Target: Spondin domain-containing protein, from Bacteria (possibly one domain of it): MRKVFVLSLLMAFAASHSRLEAQSNARYSVTVTNLTKGQTFTPLIFATHTPAVRIFAPGTQASPQLQVLAEEGDPAMLAALLRGMTAEVREVVVAPNFLSPAVTATFQIMSGGAFSQLSVAAMLIPTNDAFAGLSGLTLPMGFDPVVVDLLAYDSGTEINDERCASIPGPSFAECGGPGGGARAGRGEGAVTVHNGMHGVGDMTRPLRDWRGPVARVTVQRVQ
Starting binder, a nanobody (VHH): QVQLQESGGGLVQAGGSLRLSCAASGNILMIFIMGWYRQAPGKEREFVASIRRRGSTNYADSVKGRFTISRDNAKNTVYLQMNSLKPEDTAVYYCAVKGPRDDPEGTYYTYWGQGTQVTVSS

Folding the sequences together gives this model.
């Protein structure tokens, strides 16, 4: 009977050690598919963080850094903010390229321990201030993949006039060249779900519109 | 690949004005920031001014109130209006544009122009 007790302690010790390593360091593969017919994602930003971090929440005002991402497609200010939050944010990854309609790309990001959540954002172009977003997905502890679909959101920081003068980005056929950069007008609203193009400006609705989710994200622990 | 061409440099007397232009061309996906840097003989290149796509600007303290940056996004062109020029503004002025980077650290790529000489005589 004494040998069984010693064996039980050793197995409990080994299980505790394995749990501590899983809690401190984990590596995830994050695969993103653009589900839209005609919207391009600007460089994606990914962050692993504690539950105290919210890069956005529907019904709240967009941060200045989210505003820049949503209106200009530039993730760098949000990345710098998050990287400065070392107690709450484990890692920030910024995609090097745009993600075209129907294209899939895979990224890796570190997490573990208290950094139990993943957030993702990118602007949709050509739009005034629409972005694809995921705020605070619980990272899987095991190695089975988790699939989540991302909605598009209106940042509430610019009026959606859908005109070439107001939409940033590379050349679009509707514009005969690059989009402008003038704000369409001041948005004073909160972040809300964006259900698709309104068809009120220069953009070709059958090409640029979306319904429902705009991205599919597959998160899989690989270490 | 992005190509940058500056113009508008030259010789001017102190108190005078110049307007620099820089046109970006080539395979341009998106330009987040356009700006100007300068390098005087024997010194390191220093920041002068930058402008974001929506018009937000940033200036070096030494040029605030005298220089104005603007951009025309439809032409991918940035301008620097230089007023009340001083001999210490003498330098080669470089256009720079910043866009998405092939780097997970989230820094910008930066393309540089060839430079245009500005000489301010007393």
């Amino acid at each position: 009977m004494r040998k069984v007790f010693v064996l039980s302690l050793l197995m409990a010790f080994a299980a505790s050690h394995s749990r501590l390593e899983a809690q401190s360091n984990a590596r995830y593969s994050v695969t993103v598919t653009n589900l839209t017919k005609g919207q391009t994602f600007t460089p994606l930003i990914f962050a692993t963080h504690t539950p105290a971090v919210r890069i956005f929440a529907p019904g709240t005002q967009a941060s200045p850094q989210l505003q820049v991402l949503a209106e200009e497609g530039d993730p760098a200010m949000l990345a710098a903010l998050l990287r400065g939050m070392t107690a709450e944010v484990r890692e920030v990854v910024v995609a090097p390229n745009f993600l075209s309609p129907a294209v899939t790309a895979t990224f890796q990001i570190m997490s573990g321990g208290a950094f139990s959540q993943l957030s993702v954002a990118a602007m949709l172009i050509p739009t005034n201030d629409a972005f694809a977003g995921l705020s605070g997905l619980t990272l899987p502890m095991g190695f089975d993949p988790v699939v989540v679909d991302l909605l598009a959101y209106d940042s509430g920081t610019e009026i959606n006039d859908e005109r070439c003068a107001s939409i940033p980005g590379p050349s679009f056929a509707e514009c005969g060249g690059p989009g402008g950069g003038a704000r369409a007008g001041r948005g004073e609203g909160a972040v809300t779900v964006h259900n698709g193009m309104h068809g009120v400006g220069d953009m070709t609705r059958p090409l640029r519109d979306w319904r429902g989710p705009v991205a599919r994200v597959t998160v899989q622990r690989v270490q | 690949q992005v190509q940058l061409q500056e113009s508008g440099g030259g010789l001017v007397q102190a108190g005078g004005s110049l307007r620099l232009s820089c046109a970006a061309s080539g395979n341009i996906l998106m330009i987040f920031i356009m700006g100007w840097y300068r390098q005087a003989p024997g010194k390191e290149r220093e920041f002068v001014a930058s402008i974001r796509r929506r018009g937000s600007t940033n200036y070096a303290d030494s040029v605030k109130g005298r220089f104005t940056i603007s951009r025309d996004n439809a032409k991918n062109t940035v301008y620097l209006q230089m007023n009340s020029l001083k001999p210490e503004d003498t330098a080669v002025y470089y256009c720079a544009v910043k866009g998405p980077r092939d780097d997970p650290e989230g820094t910008y790529y930066t393309y540089w122009g060839q430079g245009t000489q500005v000489t301010v005589s007393s």

Everything below is computational: the structures are modelled, and the rankings come from a model's score of the interface, not from a binding measurement. Residues are numbered sequentially along each chain.

### Candidate 1: F32T and P100I

The starting design was the first current lead. Its F32, in CDR1, packed against the target's G73 and D74, while P100, in CDR3, packed on the target's P43. This candidate changed F32 to threonine and P100 to isoleucine.

It is expected to be a much weaker binder, so the starting design remained the current lead. The model could not place either new side chain reliably. One likely factor is that threonine is smaller than phenylalanine and has no aromatic ring to lay against G73 and D74, but the mutations came as a pair and their effects can't be separated.

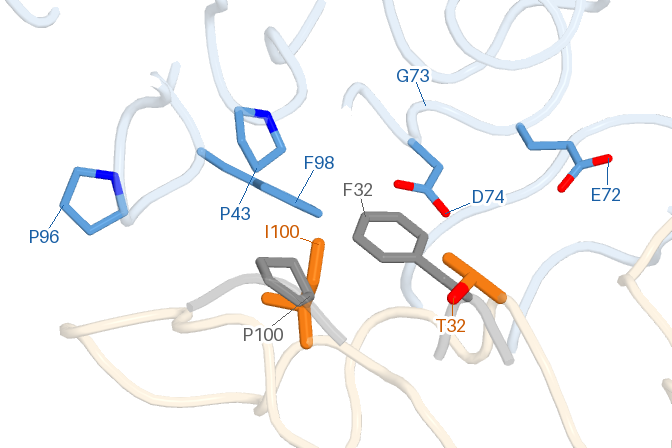
F32T and P100I, with the old side chains in gray, the new ones in orange and target residues including P43, G73 and D74 in blue. Throughout, dashed lines are the polar contacts of just the one model drawn; the text counts only contacts that most of the models share.

### Candidate 2: R101S and Y108I

Both mutations were in CDR3. R101 made only marginal contact with the target's A95 and P96. Y108 did more, hydrogen bonding to the target's D74 and packing on D74 and A76.

Predicted affinity was lower, and the current lead did not change. S101 found no lasting partner on the target, and I108 packed on P43 instead of D74 and A76. Elsewhere, the binder's L29 picked up the target's F98 while P100 let go of P43. The probable cost is the hydrogen bond to D74, since isoleucine's side chain is nonpolar and cannot form one.

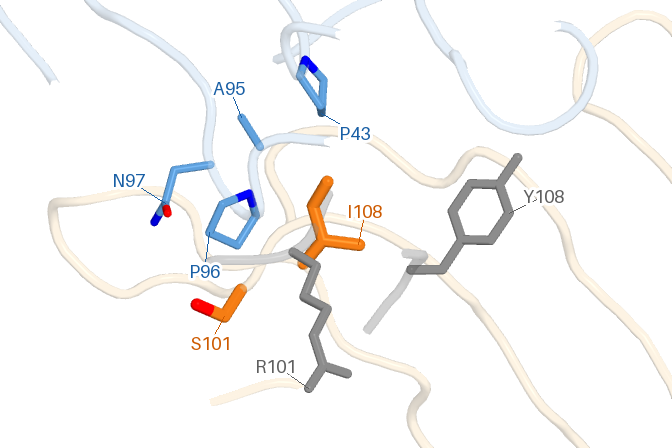
Y108I and R101S, with the old binder laid onto the new pose, near the target's P43, A95, P96 and N97.

### Candidate 3: R54Y and D102R

R54, in CDR2, was the busiest residue in the current lead. It formed salt bridges with the target's E71 and E158, hydrogen bonded to the backbone of several residues (E71, N128, S166, G181 and A182), and packed on E72, G181 and R183. D102, in CDR3, packed on the target's P96. The mutations were R54 to tyrosine and D102 to arginine.

Predicted affinity decreased sharply, and the current lead was kept. Neither new residue had a dependable position in the model. Tyrosine carries no positive charge to pair with E71 and E158, which probably hurt, though D102R may have contributed too.

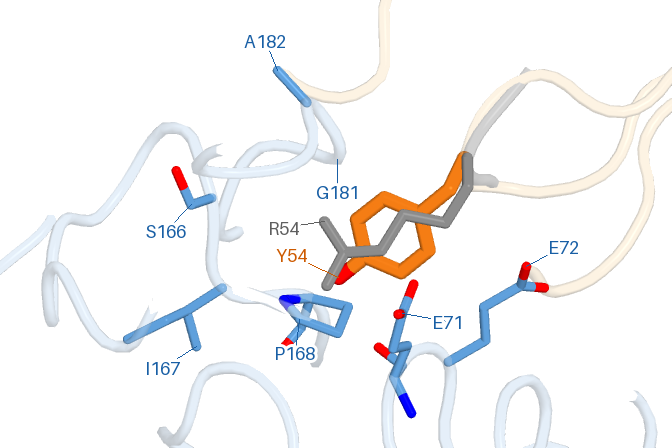
R54Y, laid onto the earlier design's pose, near target residues including E71, E72, S166 and G181.

### Candidate 4: P104L

This was a single mutation in CDR3. P104 touched the target through one hydrogen bond, from its own backbone to R83.

It is expected to be a stronger binder than the starting design, and it became the current lead. L104 packed on the target's V93, P96 and F107, and its backbone paired with the backbone of V94. The neighboring E105 also gained a salt bridge with the target's R83. The likely reason is that leucine offers a nonpolar side chain to a nonpolar patch.

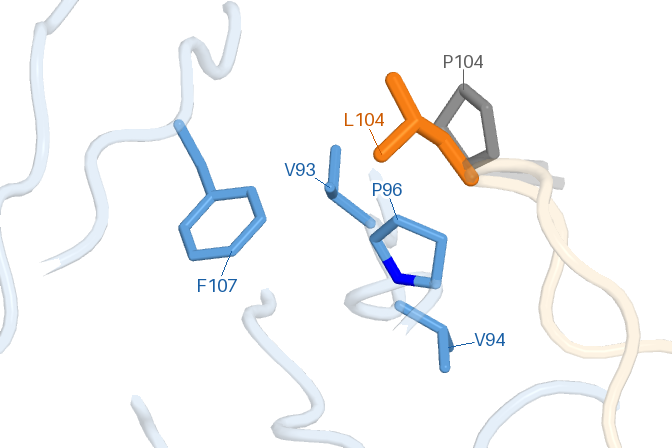
P104L, near the target's V93, V94, P96 and F107.

### Candidate 5: L104P and Y108F

L104P put the starting residue back, in place of the leucine that packed on V93, P96 and F107. Y108F kept an aromatic ring but removed the hydroxyl from the residue that hydrogen bonded to the target's D74 and packed on D74 and A76.

The pair is expected to be a much weaker binder, so L104 and Y108 both stayed. The model gave no trustworthy placement for P104 or F108. Losing leucine's nonpolar contacts fits the previous result, but the share due to Y108F is unknown.

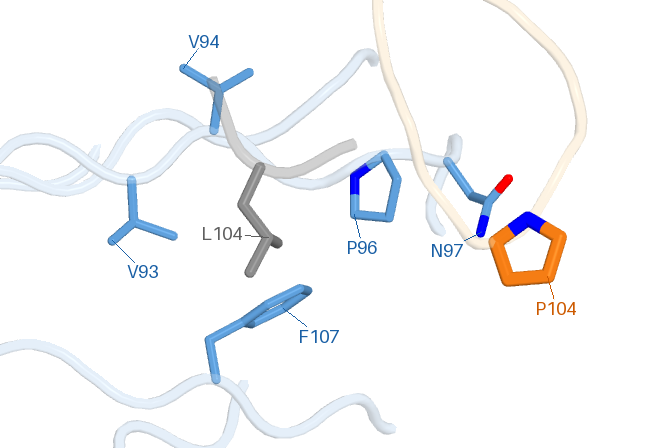
L104P, laid onto the earlier design's pose, near the target's V93, V94, P96, N97 and F107.

### Candidate 6: M30P and L104I

M30, in CDR1, packed on the target's F98 and G169. L104 sat on V93, P96 and F107. Here M30 became proline and L104 became isoleucine.

Predicted affinity was much lower, and the current lead held its place. Both new side chains were left without a reliable position. Leucine and isoleucine are close in size and polarity, and the contacts don't explain so large a drop or show which mutation caused it.

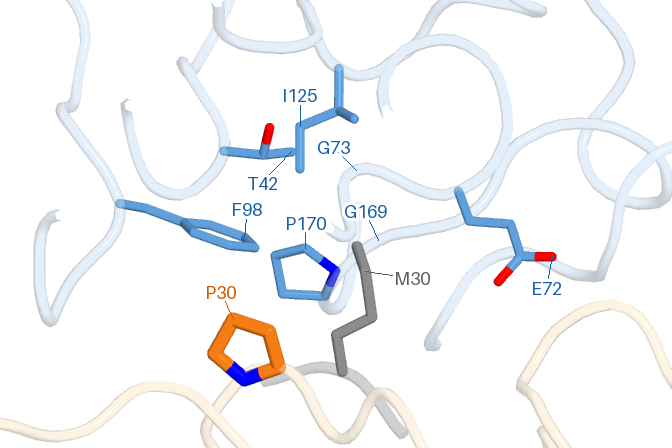
M30P, near target residues including F98, G169 and P170.

### Candidate 7: L29I and R54Y

L29, in CDR1, packed on the target's F98. In this lead, R54 packed on E71, E72 and R183 and formed a salt bridge with E71, despite sitting close to the like charge of R183. The candidate combined L29I with a second appearance of R54Y.

Again the expected result is a much weaker binder, and neither mutation was carried forward. I29 still packed on F98, and M30 added a contact with P168. Y54 was placed this time, against E71, G181 and R183, but without a salt bridge. That missing charge pair is the likeliest problem, although L29I was not tested separately.

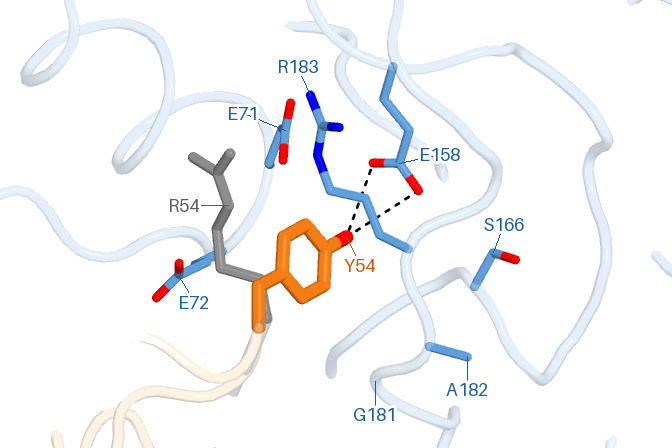
R54Y, near target residues including E71, E72, E158 and R183.

### Candidate 8: F32I and Y108F

F32 packed on the target's G73 and D74, and Y108 both hydrogen bonded to D74 and packed on D74 and A76. F32I swapped an aromatic side chain for a branched nonpolar one, and Y108F again removed only the hydroxyl.

Predicted affinity fell by a wide margin, leaving the current lead as it was. The model was unsure where I32 and F108 belonged. Both mutations affected contacts around D74, and losing the tyrosine's hydrogen bond may be part of the story, but the pair does not show how much.

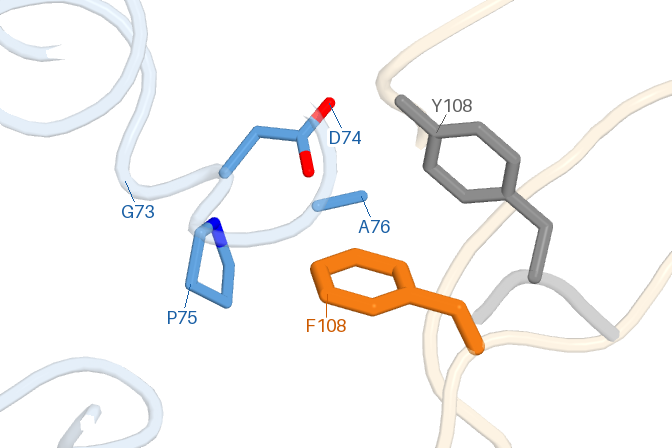
Y108F, laid onto the earlier design's pose, near the target's G73, D74, P75 and A76.

### Candidate 9: F32K and G106Y

F32 was in the same place, packed on G73 and D74. G106, in CDR3, has no side chain to offer and only grazed the target's A76 and V94. The mutations put lysine at 32 and tyrosine at 106.

The candidate is expected to be a much weaker binder, and the current lead stood. Neither K32 nor Y106 could be positioned with confidence. A possible cause is the bulk of tyrosine where there had been only glycine, but F32K also removed an aromatic contact, so the blame can't be assigned.

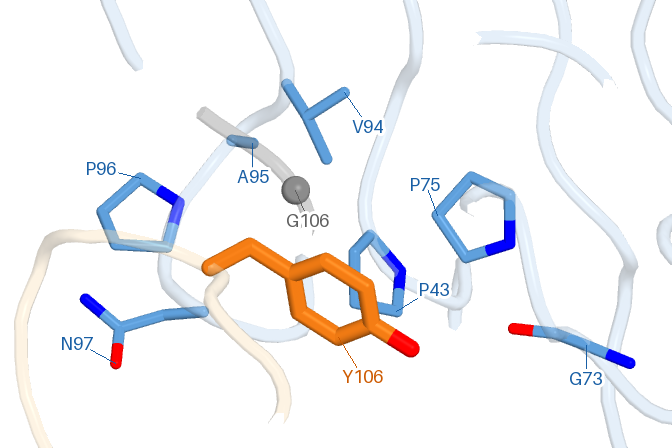
G106Y, laid onto the earlier design's pose, near target residues including V94, A95 and P96.

### Candidate 10: L29K and R53L

L29 packed on the target's F98. R53, in CDR2, packed on P168 and hydrogen bonded to the backbone of G179. The mutations were L29 to lysine and R53 to leucine.

Predicted affinity increased, and both mutations entered the current lead. K29 kept its packing on F98 and added a hydrogen bond to N97. L53 packed on E72, P168 and G181. M30 and R54 both gained contact with P168, and P100 reached F98. There were losses as well: L104 gave up V93 and its backbone pairing with V94, and E105 lost its backbone hydrogen bond to R83. Leucine's nonpolar side chain probably suits P168, but the gain belongs to the pair.

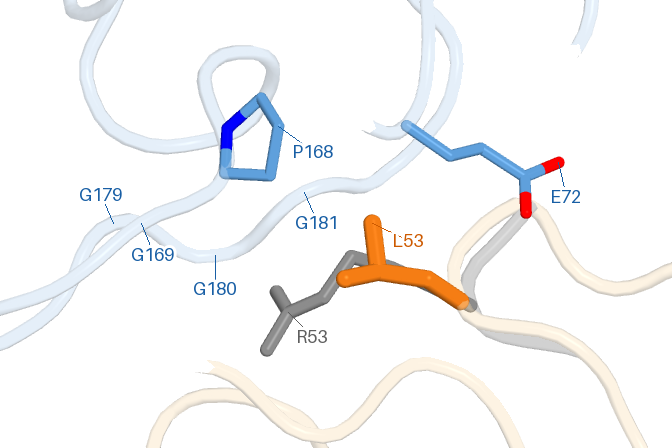
R53L, near the target's E72, P168, G169, G179, G180 and G181.

### Candidate 11: L53P and P100F

L53 now packed on the target's E72, P168 and G181, and P100 packed on F98. This candidate changed L53 to proline and P100 to phenylalanine.

It is expected to be a much weaker binder, so L53 and P100 were retained. No reliable pose emerged for either replacement. Proline's smaller side chain may have covered less of the surface that leucine had reached, but P100F could equally have been responsible.

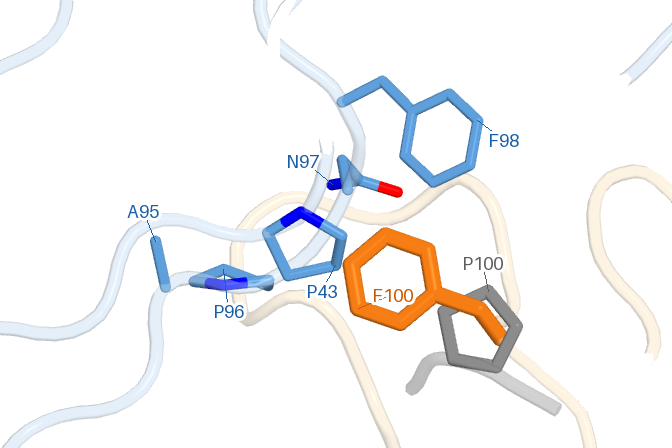
P100F, laid onto the earlier design's pose, near the target's P43, A95, P96, N97 and F98.

### Candidate 12: L53H

This mutation tested position 53 alone, replacing the leucine that packed on E72, P168 and G181 with histidine.

Predicted affinity was much lower, and the current lead kept its leucine. H53 still packed on P168 and hydrogen bonded to the backbone of G180, but it no longer touched E72 or G181. Nearby, R54 lost its packing on P168 and its hydrogen bond to the backbone of G181, and N73 lost its hydrogen bond to the backbone of G180. Histidine is more polar than leucine, which probably makes it a poorer match for this packing role.

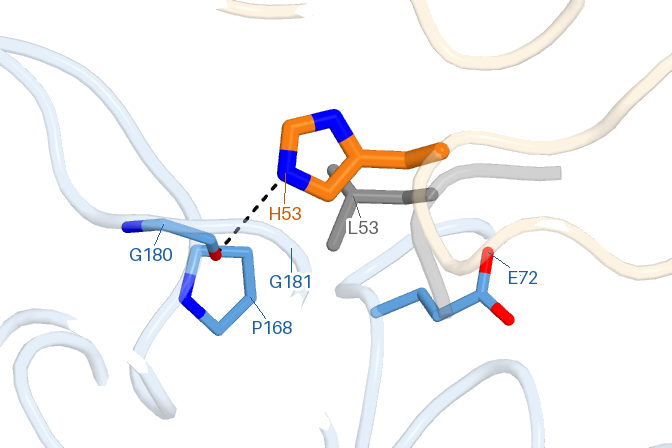
L53H, near the target's E72, P168, G180 and G181.

### Candidate 13: F32W and R54K

F32 packed on G73 and D74. R54 held salt bridges with E71 and E158, packed on E71, E72, P168, G181 and R183, and hydrogen bonded to the backbone of E71, N128, S166, G181 and A182. The mutations were F32 to tryptophan and R54 to lysine.

This is expected to be a stronger binder, and it became the current lead. W32 packed on P43, G73, D74 and P75 and hydrogen bonded to the backbone of E72. K54 made fewer contacts than arginine had, but kept the salt bridge with E158. L104 regained V93 and its backbone pairing with V94, and E105 its backbone hydrogen bond to R83, while R101 lost a backbone pairing with N97. Tryptophan's larger aromatic surface is a plausible source of the gain, though R54K came with it.

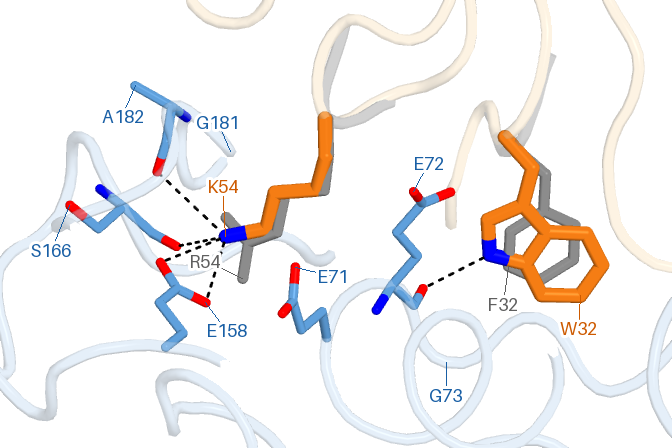
R54K and F32W, near target residues including E71, E72, G73 and E158.

### Candidate 14: K54S and L104D

K54 packed on E71, E72, G181 and R183, formed a salt bridge with E158, and hydrogen bonded to the backbone of S166 and A182. L104 packed on V93 and P96 and paired with the backbone of V94. Here they became serine and aspartate.

Predicted affinity dropped heavily, and the current lead was unchanged. The whole pose shifted. S54 kept only E72 and a backbone pairing with R183, D104 scarcely met N97, and Y108 lost its contacts with D74. Aspartate's charge is likely a poor fit beside V93 and P96, but K54S also removed a salt bridge, so the damage may be shared.

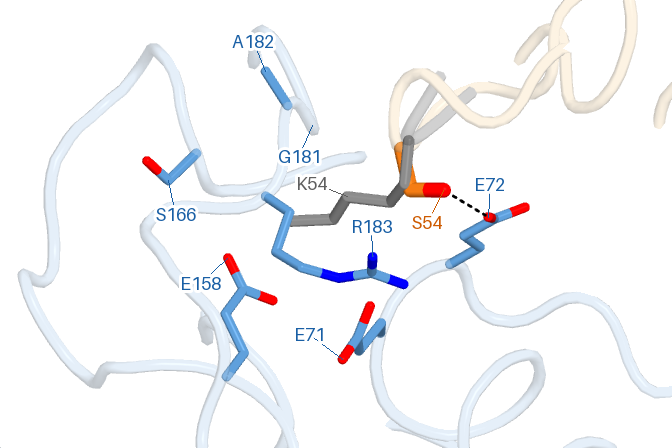
K54S, near target residues including E71, E72, E158 and R183.

### Candidate 15: E105L

E105, in CDR3, met the target's R83 twice, through a backbone hydrogen bond and a side-chain salt bridge. This single mutation made it leucine.

Predicted affinity was essentially unchanged, and the mutation was not adopted. L105 kept the backbone hydrogen bond but lost the salt bridge, as a side chain without charge must. K54 gained a hydrogen bond to the backbone of G181, which may have offset the loss.

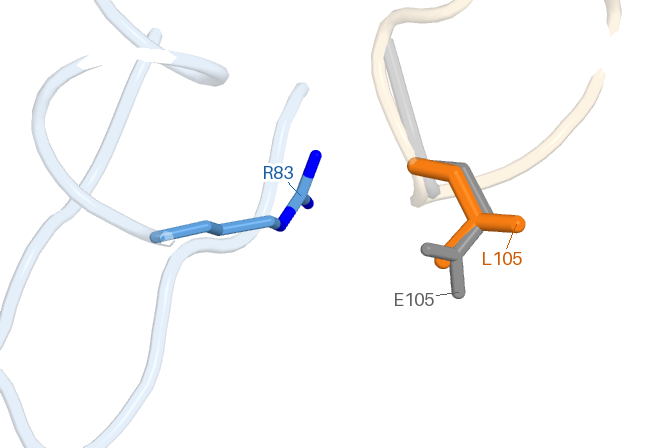
E105L, near the target's R83.

### Where it ended up

The best design overall was candidate 13, which carries L29K, F32W, R53L, R54K and P104L. It is expected to be a far stronger binder than the starting design.

Final binder: QVQLQESGGGLVQAGGSLRLSCAASGNIKMIWIMGWYRQAPGKEREFVASIRLKGSTNYADSVKGRFTISRDNAKNTVYLQMNSLKPEDTAVYYCAVKGPRDDLEGTYYTYWGQGTQVTVSS

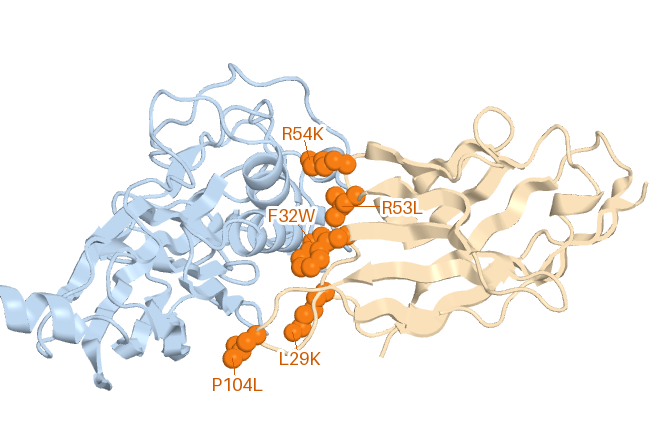
The whole final complex, with the target in pale blue, the binder in pale orange and the side chains that differ from the start as orange spheres.

### What this target wants from a binder

The predictions favor a large aromatic residue at 32, against G73 and D74. Tryptophan was in a winning pair, while threonine, isoleucine and lysine were all in losing ones. At 54 they favor a long, positively charged side chain facing E71, E72 and E158: arginine and lysine both served, whereas tyrosine and serine appeared only in weaker candidates.

Leucine is favored at 53, over P168 and G181, and its advantage over histidine was shown by a single mutation. The same goes for leucine over proline at 104, beside V93 and P96. Isoleucine and aspartate at 104 also appeared in much weaker candidates, but always with a partner mutation.

Tyrosine at 108 looks worth keeping for its contacts with D74, although each replacement was tested in a pair. So does M30, which was challenged only once, also in a pair. K29 came in with R53L, so its own value is unproven. R52, which forms salt bridges with E72 and D74, was never varied. Position 105 seems tolerant, since losing its salt bridge changed little.

The things to avoid, as far as these predictions go, are uncharged side chains at 54, polar ones at 53, and proline at 104. Proline at 30 or 53 and tyrosine at 106 are also suspect, with less certainty, because none was tried alone.